The target is a bacterial DeoR/GlpR transcriptional regulator.

Target sequence: MKQMLANNRKRLILETLKKKGGIKITELAEKLNKSRMTITRDMDELANNGLLLRVHGGAVSNISRSYEPPYFSRKGLRNEAKQAIASAANDLITEGNTLILDVGSTTRELAHHLKSRKNLTVITPSLEHAMDLAGNSAMKLIVTGGIVRLGEMSLVGPISENSLKEFNVDKAFIGAGGVDLKAGLTEYNMEDAQVKKYIIENTRQSIVLADSTKLGSVTLSNVIPMEKIDILITDSEAEPVFIEGLEEMGVQVIIAKQFKKEVREYLEG

Starting binder: MTVKEIREDLEMIRDILNDIIEAGPQPEDEDDAYWLMFQALQLMKDLQYHKDDPEYQELMDLIGELKEKVKYILKKLS

The predicted pose of the binder on its target:
Amino acid sequence: MKQMLANNRKRLILETLKKKGGIKITELAEKLNKSRMTITRDMDELANNGLLLRVHGGAVSNISRSYEPPYFSRKGLRNEAKQAIASAANDLITEGNTLILDVGSTTRELAHHLKSRKNLTVITPSLEHAMDLAGNSAMKLIVTGGIVRLGEMSLVGPISENSLKEFNVDKAFIGAGGVDLKAGLTEYNMEDAQVKKYIIENTRQSIVLADSTKLGSVTLSNVIPMEKIDILITDSEAEPVFIEGLEEMGVQVIIAKQFKKEVREYLEG
Amino acid sequence: MTVKEIREDLEMIRDILNDIIEAGPQPEDEDDAYWLMFQALQLMKDLQYHKDDPEYQELMDLIGELKEKVKYILKKLS
Repeated sequence: MKQMLANNRKRLILETLKKKGGIKITELAEKLNKSRMTITRDMDELANNGLLLRVHGGAVSNISRSYEPPYFSRKGLRNEAKQAIASAANDLITEGNTLILDVGSTTRELAHHLKSRKNLTVITPSLEHAMDLAGNSAMKLIVTGGIVRLGEMSLVGPISENSLKEFNVDKAFIGAGGVDLKAGLTEYNMEDAQVKKYIIENTRQSIVLADSTKLGSVTLSNVIPMEKIDILITDSEAEPVFIEGLEEMGVQVIIAKQFKKEVREYLEG
Repeated sequence: MTVKEIREDLEMIRDILNDIIEAGPQPEDEDDAYWLMFQALQLMKDLQYHKDDPEYQELMDLIGELKEKVKYILKKLS
């Protein structure tokens, strides 16, 4: 029979999971003021009793298991793709670079890398990326201003657009709603599309960050033909025919998904 | 990333790898082990901007421990 404190802790774990749908071991250990090993044992016991589903570094609710079979936890490949793309983008940046960092979840993964970088100037129309980067005292961070669009937390409109015109930077990292051989770079929202046009016009090198799910997709607003883009960074699930089409247009394509090769090389060294 | 954030994420990776080892590695853990090591390598790249931090060597040693745990898991699955 389990101790009263252990039973109360397991109930708190289940209550937290019901509220959040999923949680990391580290977050739960901090919240409950217990070691990660204690929380891991509790989670294992709950999982063995069918009360939660264990996933990487945490747990999810059994309700999530009903809608997300175990195979889907491994389909976090889109997150993996964004992280691989961001790592490849970070490798293109050298100290002293001036950058524009666009809105989006893939550019946010790059922002995480930039939090530790030194001697960069970064301009962004993203309120979210600005907040992520504001603590880096070794960076000159410029936030465009503008009208805040909720959801993306993008700064849009003439204030943002006019601010971007004041600069000519080394590299711009640009998100995508869709990338298509005919329609080019597209976005769901017209105001975000307009800001992207100014980003592309004010950089020496335009670098689109788009996972393979964006390739062949066309959304509402045209931004620019892809032949006007210098580099596309995408993941290894990009179709070769699509890559060839972009390369024929003069777009350099970087395939970011090399994580197993990179890991094997590290493990052998 | 800050050194504190790097440490927290590396420690989470260690905990997950330990869970895999304690439970006995299964075939589906192979992709997870590769992915976790890749995450550790991205954290190691970020750590290189903190070479003068007092925790630098300790965190590099932790990454070395993760390397050995992943090698063990992959060997068990081969």

All structures and binding outcomes here are computed predictions, and none has been measured.

## Mutant 1

Binder D46 hydrogen-bonds to and rests against target H113, while binder M12 and D61 make no steady contact. Does M12E/D46A/D61N improve on the starting design?

Result: No, predicted binding is on a par, so the start remains the current lead. A46 only grazes target S116, and binder M1 loses its backbone hydrogen bond to target H112 as the pose shifts. The contacts do not explain why these losses are tolerated.

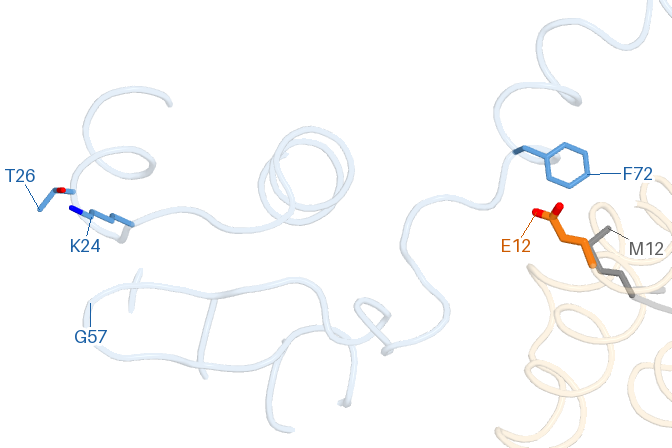
M12E with target K24, T26, G57 and F72, showing the old side chain in gray, the new in orange and target residues in blue. These views use one predicted model apiece and draw its polar contacts as dashes; the description keeps to bonds found in a majority of the models.

## Mutant 2

Binder M1, in the N-terminal loop, shares a backbone hydrogen bond with target H112. Is M1N a stronger or weaker candidate?

Result: Stronger, by prediction, and it becomes the current lead. N1 keeps that bond and adds a backbone hydrogen bond to target S116. In the shifted pose, binder D46 meets S116 and binder Y49 gains a backbone hydrogen bond to target K118. Asparagine may help by seating the terminus better.

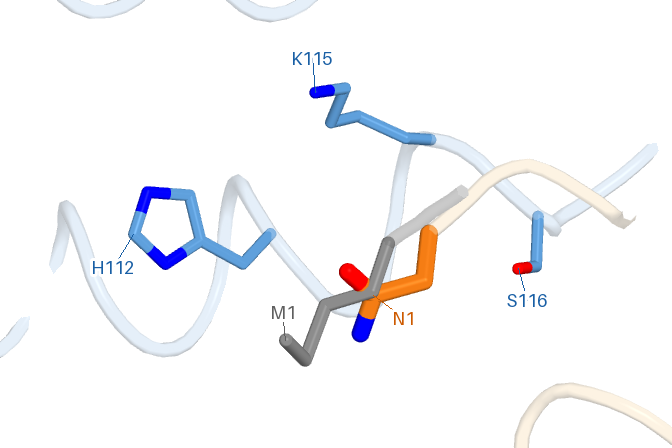
M1N with target H112, K115 and S116.

## Mutant 3

Binder D32, on helix 2, hydrogen-bonds to target S35 and T38. Does D32A outperform the current lead?

Result: No, it is predicted to underperform and is dropped. A32 has no steady contact, and binder Y49 loses its bond to target K118. A methyl group cannot accept hydrogen bonds as a carboxylate does, which probably contributes.

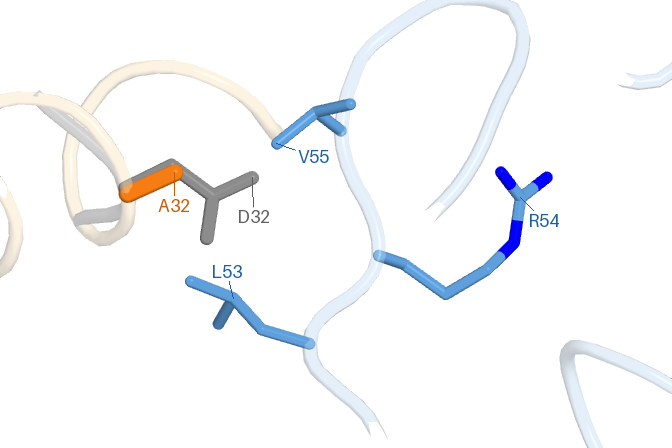
D32A with target L53, R54 and V55, the old binder overlaid on the new pose.

## Mutant 4

Binder K71, on helix 3, lies against target L267. Would K71E help or hurt the interaction?

Result: It hurts predicted binding greatly and is discarded. The mutant cannot be placed reliably, so its contacts are unknown. Lysine's long hydrocarbon stem may suit leucine better than the shorter glutamate does, and the charge reversal could also matter.

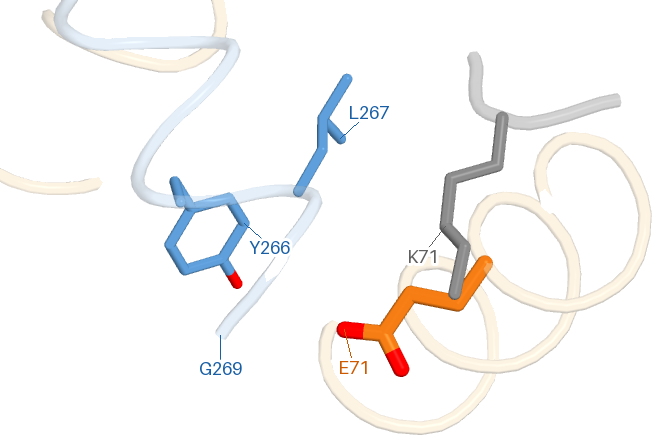
K71E overlaid on the earlier pose, with target Y266, L267 and G269.

## Mutant 5

Binder L36 touches target M37. Binder Y49 lies against target S116 and R117, with hydrogen bonds to R117 and K118. Does L36I/Y49Q hold the target any differently?

Result: Yes, its predicted hold weakens, and the current lead stands. Neither new residue keeps a steady contact. Binder N1 loses both hydrogen bonds, and binder E5 loses its salt bridge to target K115. Removing the broad aromatic ring is a plausible cause, but L36I may share the blame.

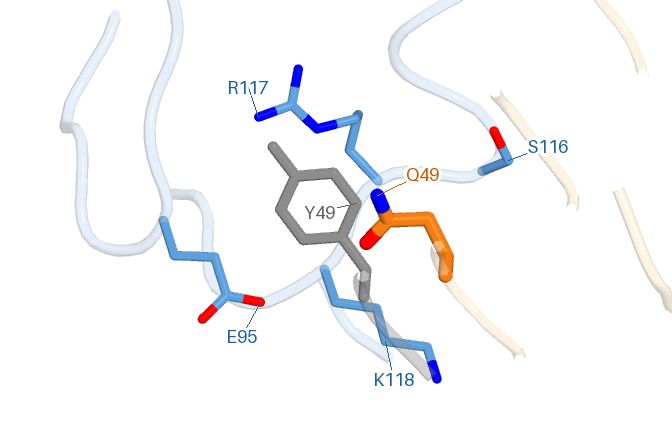
Y49Q with target E95, S116, R117 and K118.

## Mutant 6

Binder N1 bonds to target H112 and S116, binder M44 touches target Y266, and binder D46 engages target H113 and S116. Does N1M/M44K/D46H improve binding?

Result: No, predicted binding declines, and none is kept. M1 moves to target Y67 and K115, K44 merely brushes Y266, and H46 hydrogen-bonds to S116 instead of H113. The shifted binder gains contacts with target H56, R65 and S66 but loses salt bridges to K115 and E262. That trade seems unfavorable, though no mutation is isolated.

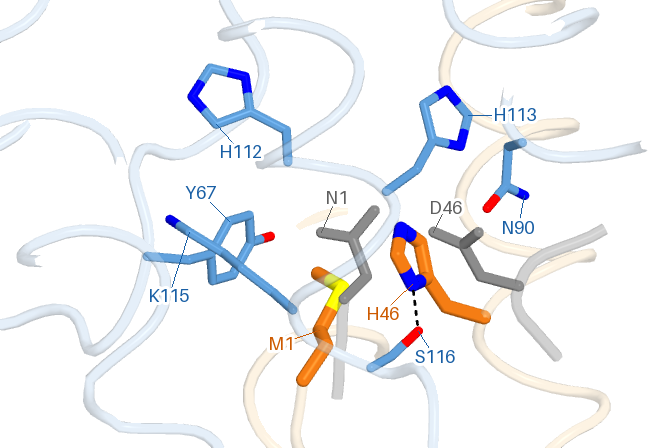
D46H and N1M with target Y67, N90, H112, H113, K115 and S116.

## Mutant 7

Binder N1 hydrogen-bonds to target H112 and S116, and binder D32 to target S35 and T38. Is N1M/D32I a stronger or weaker candidate?

Result: Weaker, by prediction, so it is set aside. M1 only skims target H112, K115 and S116, I32 finds no steady partner, and binder D46 loses its packing against target H113. Both mutations replace polar residues with hydrophobic ones, and the hydrogen bonds lost at either site could be responsible.

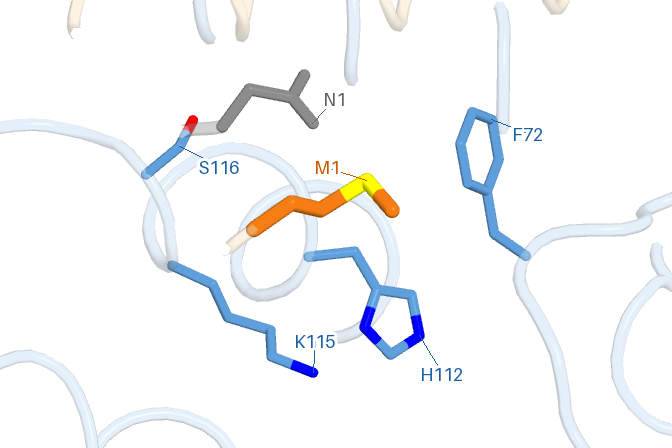
N1M with target F72, H112, K115 and S116.

## Mutant 8

Midway along helix 2, binder F38 sits among target Q83, A84, F259 and E262. Binder Q42 hydrogen-bonds to target S87 and touches H113. Does F38Y/Q42L outperform the current lead?

Result: Yes, by a large predicted margin, and both mutations carry forward. Y38 nestles against target A84, F259 and V263 and hydrogen-bonds to the A84 backbone, while L42 contacts target Q83 and H113. Binder W35 exchanges target Q83 for M4. Tyrosine's hydroxyl may anchor the ring while leucine adds nonpolar packing, but their contributions cannot be separated.

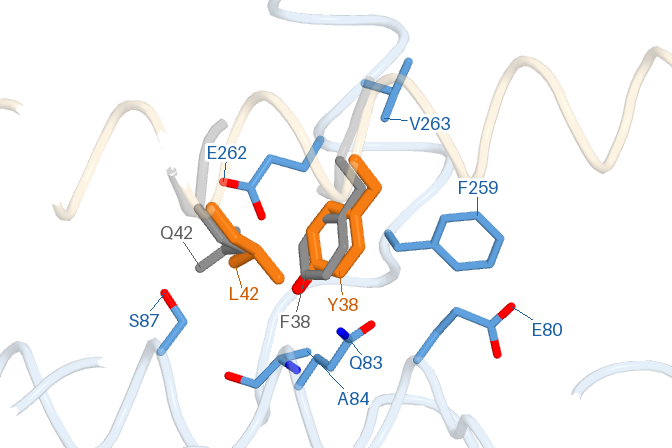
F38Y/Q42L with target E80, Q83, A84, S87, F259, E262 and V263.

## Mutant 9

Binder E28 grazes target K34, binder M44 rests on target Y266, and binder D46 engages target H113 and S116. Would E28M/M44I/D46L help or hurt?

Result: It hurts predicted binding badly and is rejected. M28 has no steady contact, I44 still meets Y266, and L46 touches target Y67 instead of H113 and S116. Binder N1 loses both hydrogen bonds. Disruption around H113 is a likely cause, although three mutations arrive together.

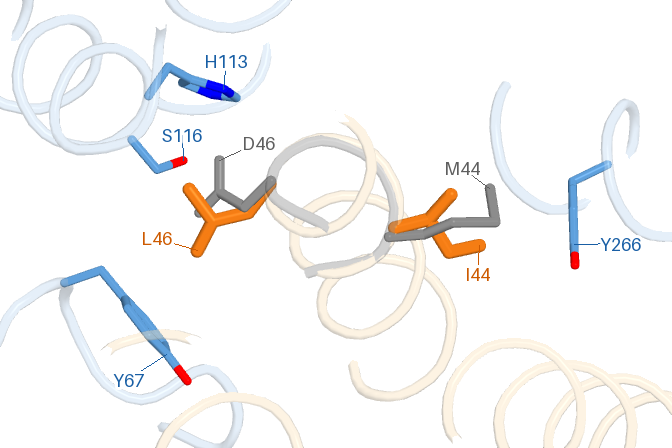
D46L and M44I with target Y67, H113, S116 and Y266, the old binder overlaid on the new pose.

## Mutant 10

Binder D31 forms a salt bridge with target K260, binder Y34 lies across target K260, V263 and R264, and binder M44 touches target Y266. Does D31E/Y34V/M44L hold on any differently?

Result: Yes, it is predicted to hold better and becomes the current lead. E31 scarcely reaches K260, V34 fits against target F259, K260 and V263, and L44 retains Y266. Binder W35 gains a hydrogen bond to target E80. Compact hydrophobic side chains may fit this target helix well enough to offset the lost salt bridge, but no single mutation can be credited.

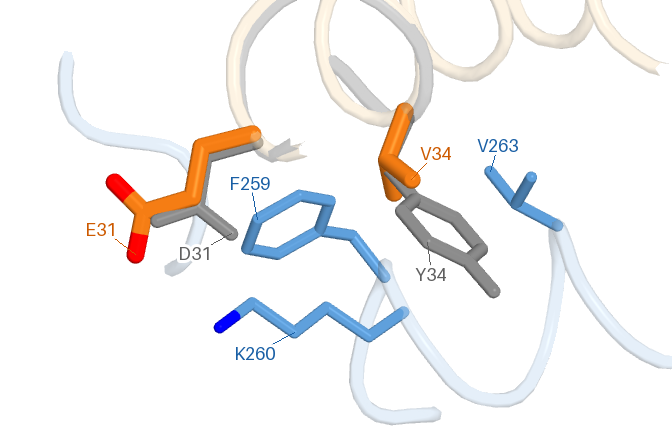
Y34V and D31E with target F259, K260 and V263, the old binder overlaid on the new pose.

## Mutant 11

Binder N1 still makes backbone hydrogen bonds to target H112 and S116. Does N1M alone improve binding?

Result: No, predicted binding declines sharply, so N1 stays. M1 keeps only the S116 bond. As the pose shifts, binder L44 leaves target Y266 and binder H50 leaves S116. Together with mutant 2, this suggests that asparagine helps position the binder well beyond its terminus.

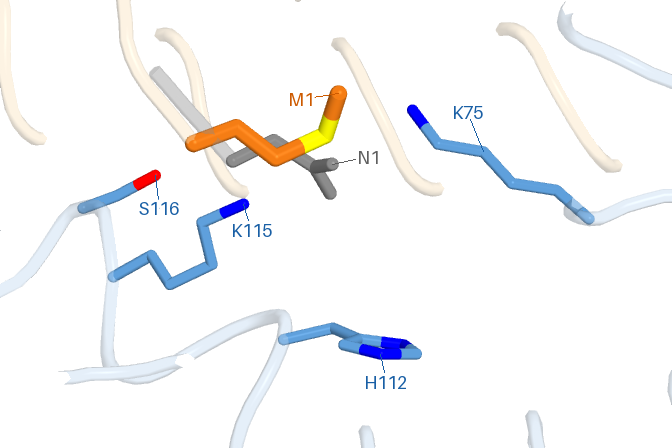
N1M with target K75, H112, K115 and S116.

## Mutant 12

Binder D9, on helix 1, touches target Y71 and forms a salt bridge with K75. Binder Y49 rests on target S116 and R117, hydrogen-bonding to the latter. Is D9M/Y49E a stronger or weaker candidate?

Result: Far weaker, by prediction, and it is dropped. No reliable pose emerges, so any explanation is tentative. Methionine cannot form the salt bridge, and glutamate, like glutamine in mutant 5, lacks tyrosine's ring. Either loss could matter.

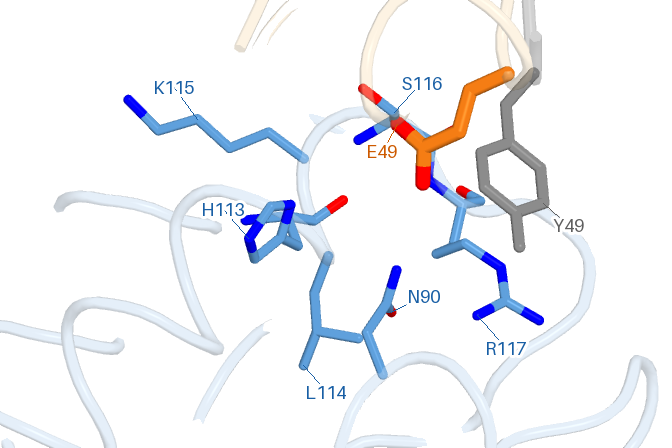
Y49E overlaid on the earlier pose, with target N90 and H113 through R117.

## Mutant 13

Binder E28, early in helix 2, has no steady target contact. Does E28S outperform the current lead?

Result: No, predicted performance is about equal, and E28 stays. S28 also lacks a partner, although binder E31 gains a salt bridge to target K260 in the shifted pose. This position probably contributes little to the interface.

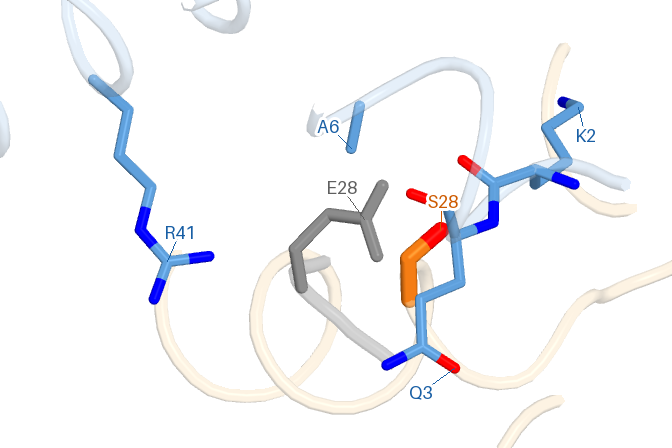
E28S with target K2, Q3, A6 and R41.

## Mutant 14

Binder D46 hydrogen-bonds to target H113 and sits against both H113 and S116. Would D46T help or hurt?

Result: It hurts predicted binding greatly and is not kept. T46 only brushes those residues, binder N1 loses both hydrogen bonds, and binder L44 leaves target Y266. New contacts with target K24, Y67 and F72 apparently do not compensate. Since alanine is tolerated in mutant 1, albeit in another background, the lost H113 bond may not be the whole reason. Threonine's branched shape may also fit poorly here.

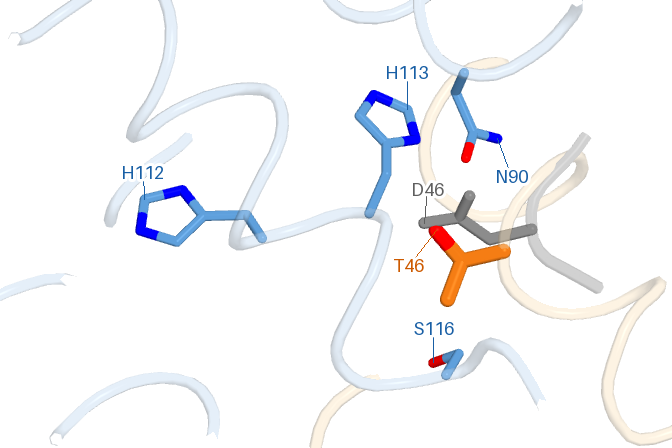
D46T with target N90, H112, H113 and S116.

## The final design

The best design is mutant 10, which carries M1N/D31E/Y34V/F38Y/Q42L/M44L. It is predicted to bind far better than the start, with a confidently modelled interface.

Final binder: NTVKEIREDLEMIRDILNDIIEAGPQPEDEEDAVWLMYQALLLLKDLQYHKDDPEYQELMDLIGELKEKVKYILKKLS

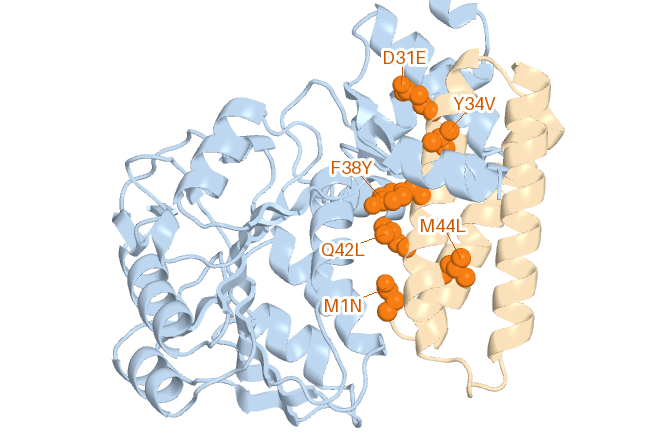
The final complex, with the target pale blue, the binder pale orange and side chains that differ from the start as orange spheres.

## What this target wants

The predictions favor an interface carried by binder helix 2. Hydrophobic V34, M37, L41 and L44 cover the target helix bearing F259, V263, Y266 and L267, supported by binder K67, V70 and K71. Binder W35 and Y38 supply rings that also hydrogen-bond, to target E80 and A84 respectively, and Y38 is favored in combination with nonpolar L42.

Along target H112 to R117, the predictions favor hydrogen-bonding and charged binder residues: asparagine at 1, glutamate at 5, aspartate at 46 and tyrosine at 49. Binder D9 and K45 add salt bridges to target K75 and E262.

Single mutations argue against methionine at binder position 1, alanine at 32, threonine at 46 and glutamate at 71. Combined mutations suggest, less firmly, keeping D9 and Y49 and avoiding lysine at 44 or bulky residues at 46. Poses that gain contacts near target Y67 while giving up established ones are consistently disfavored.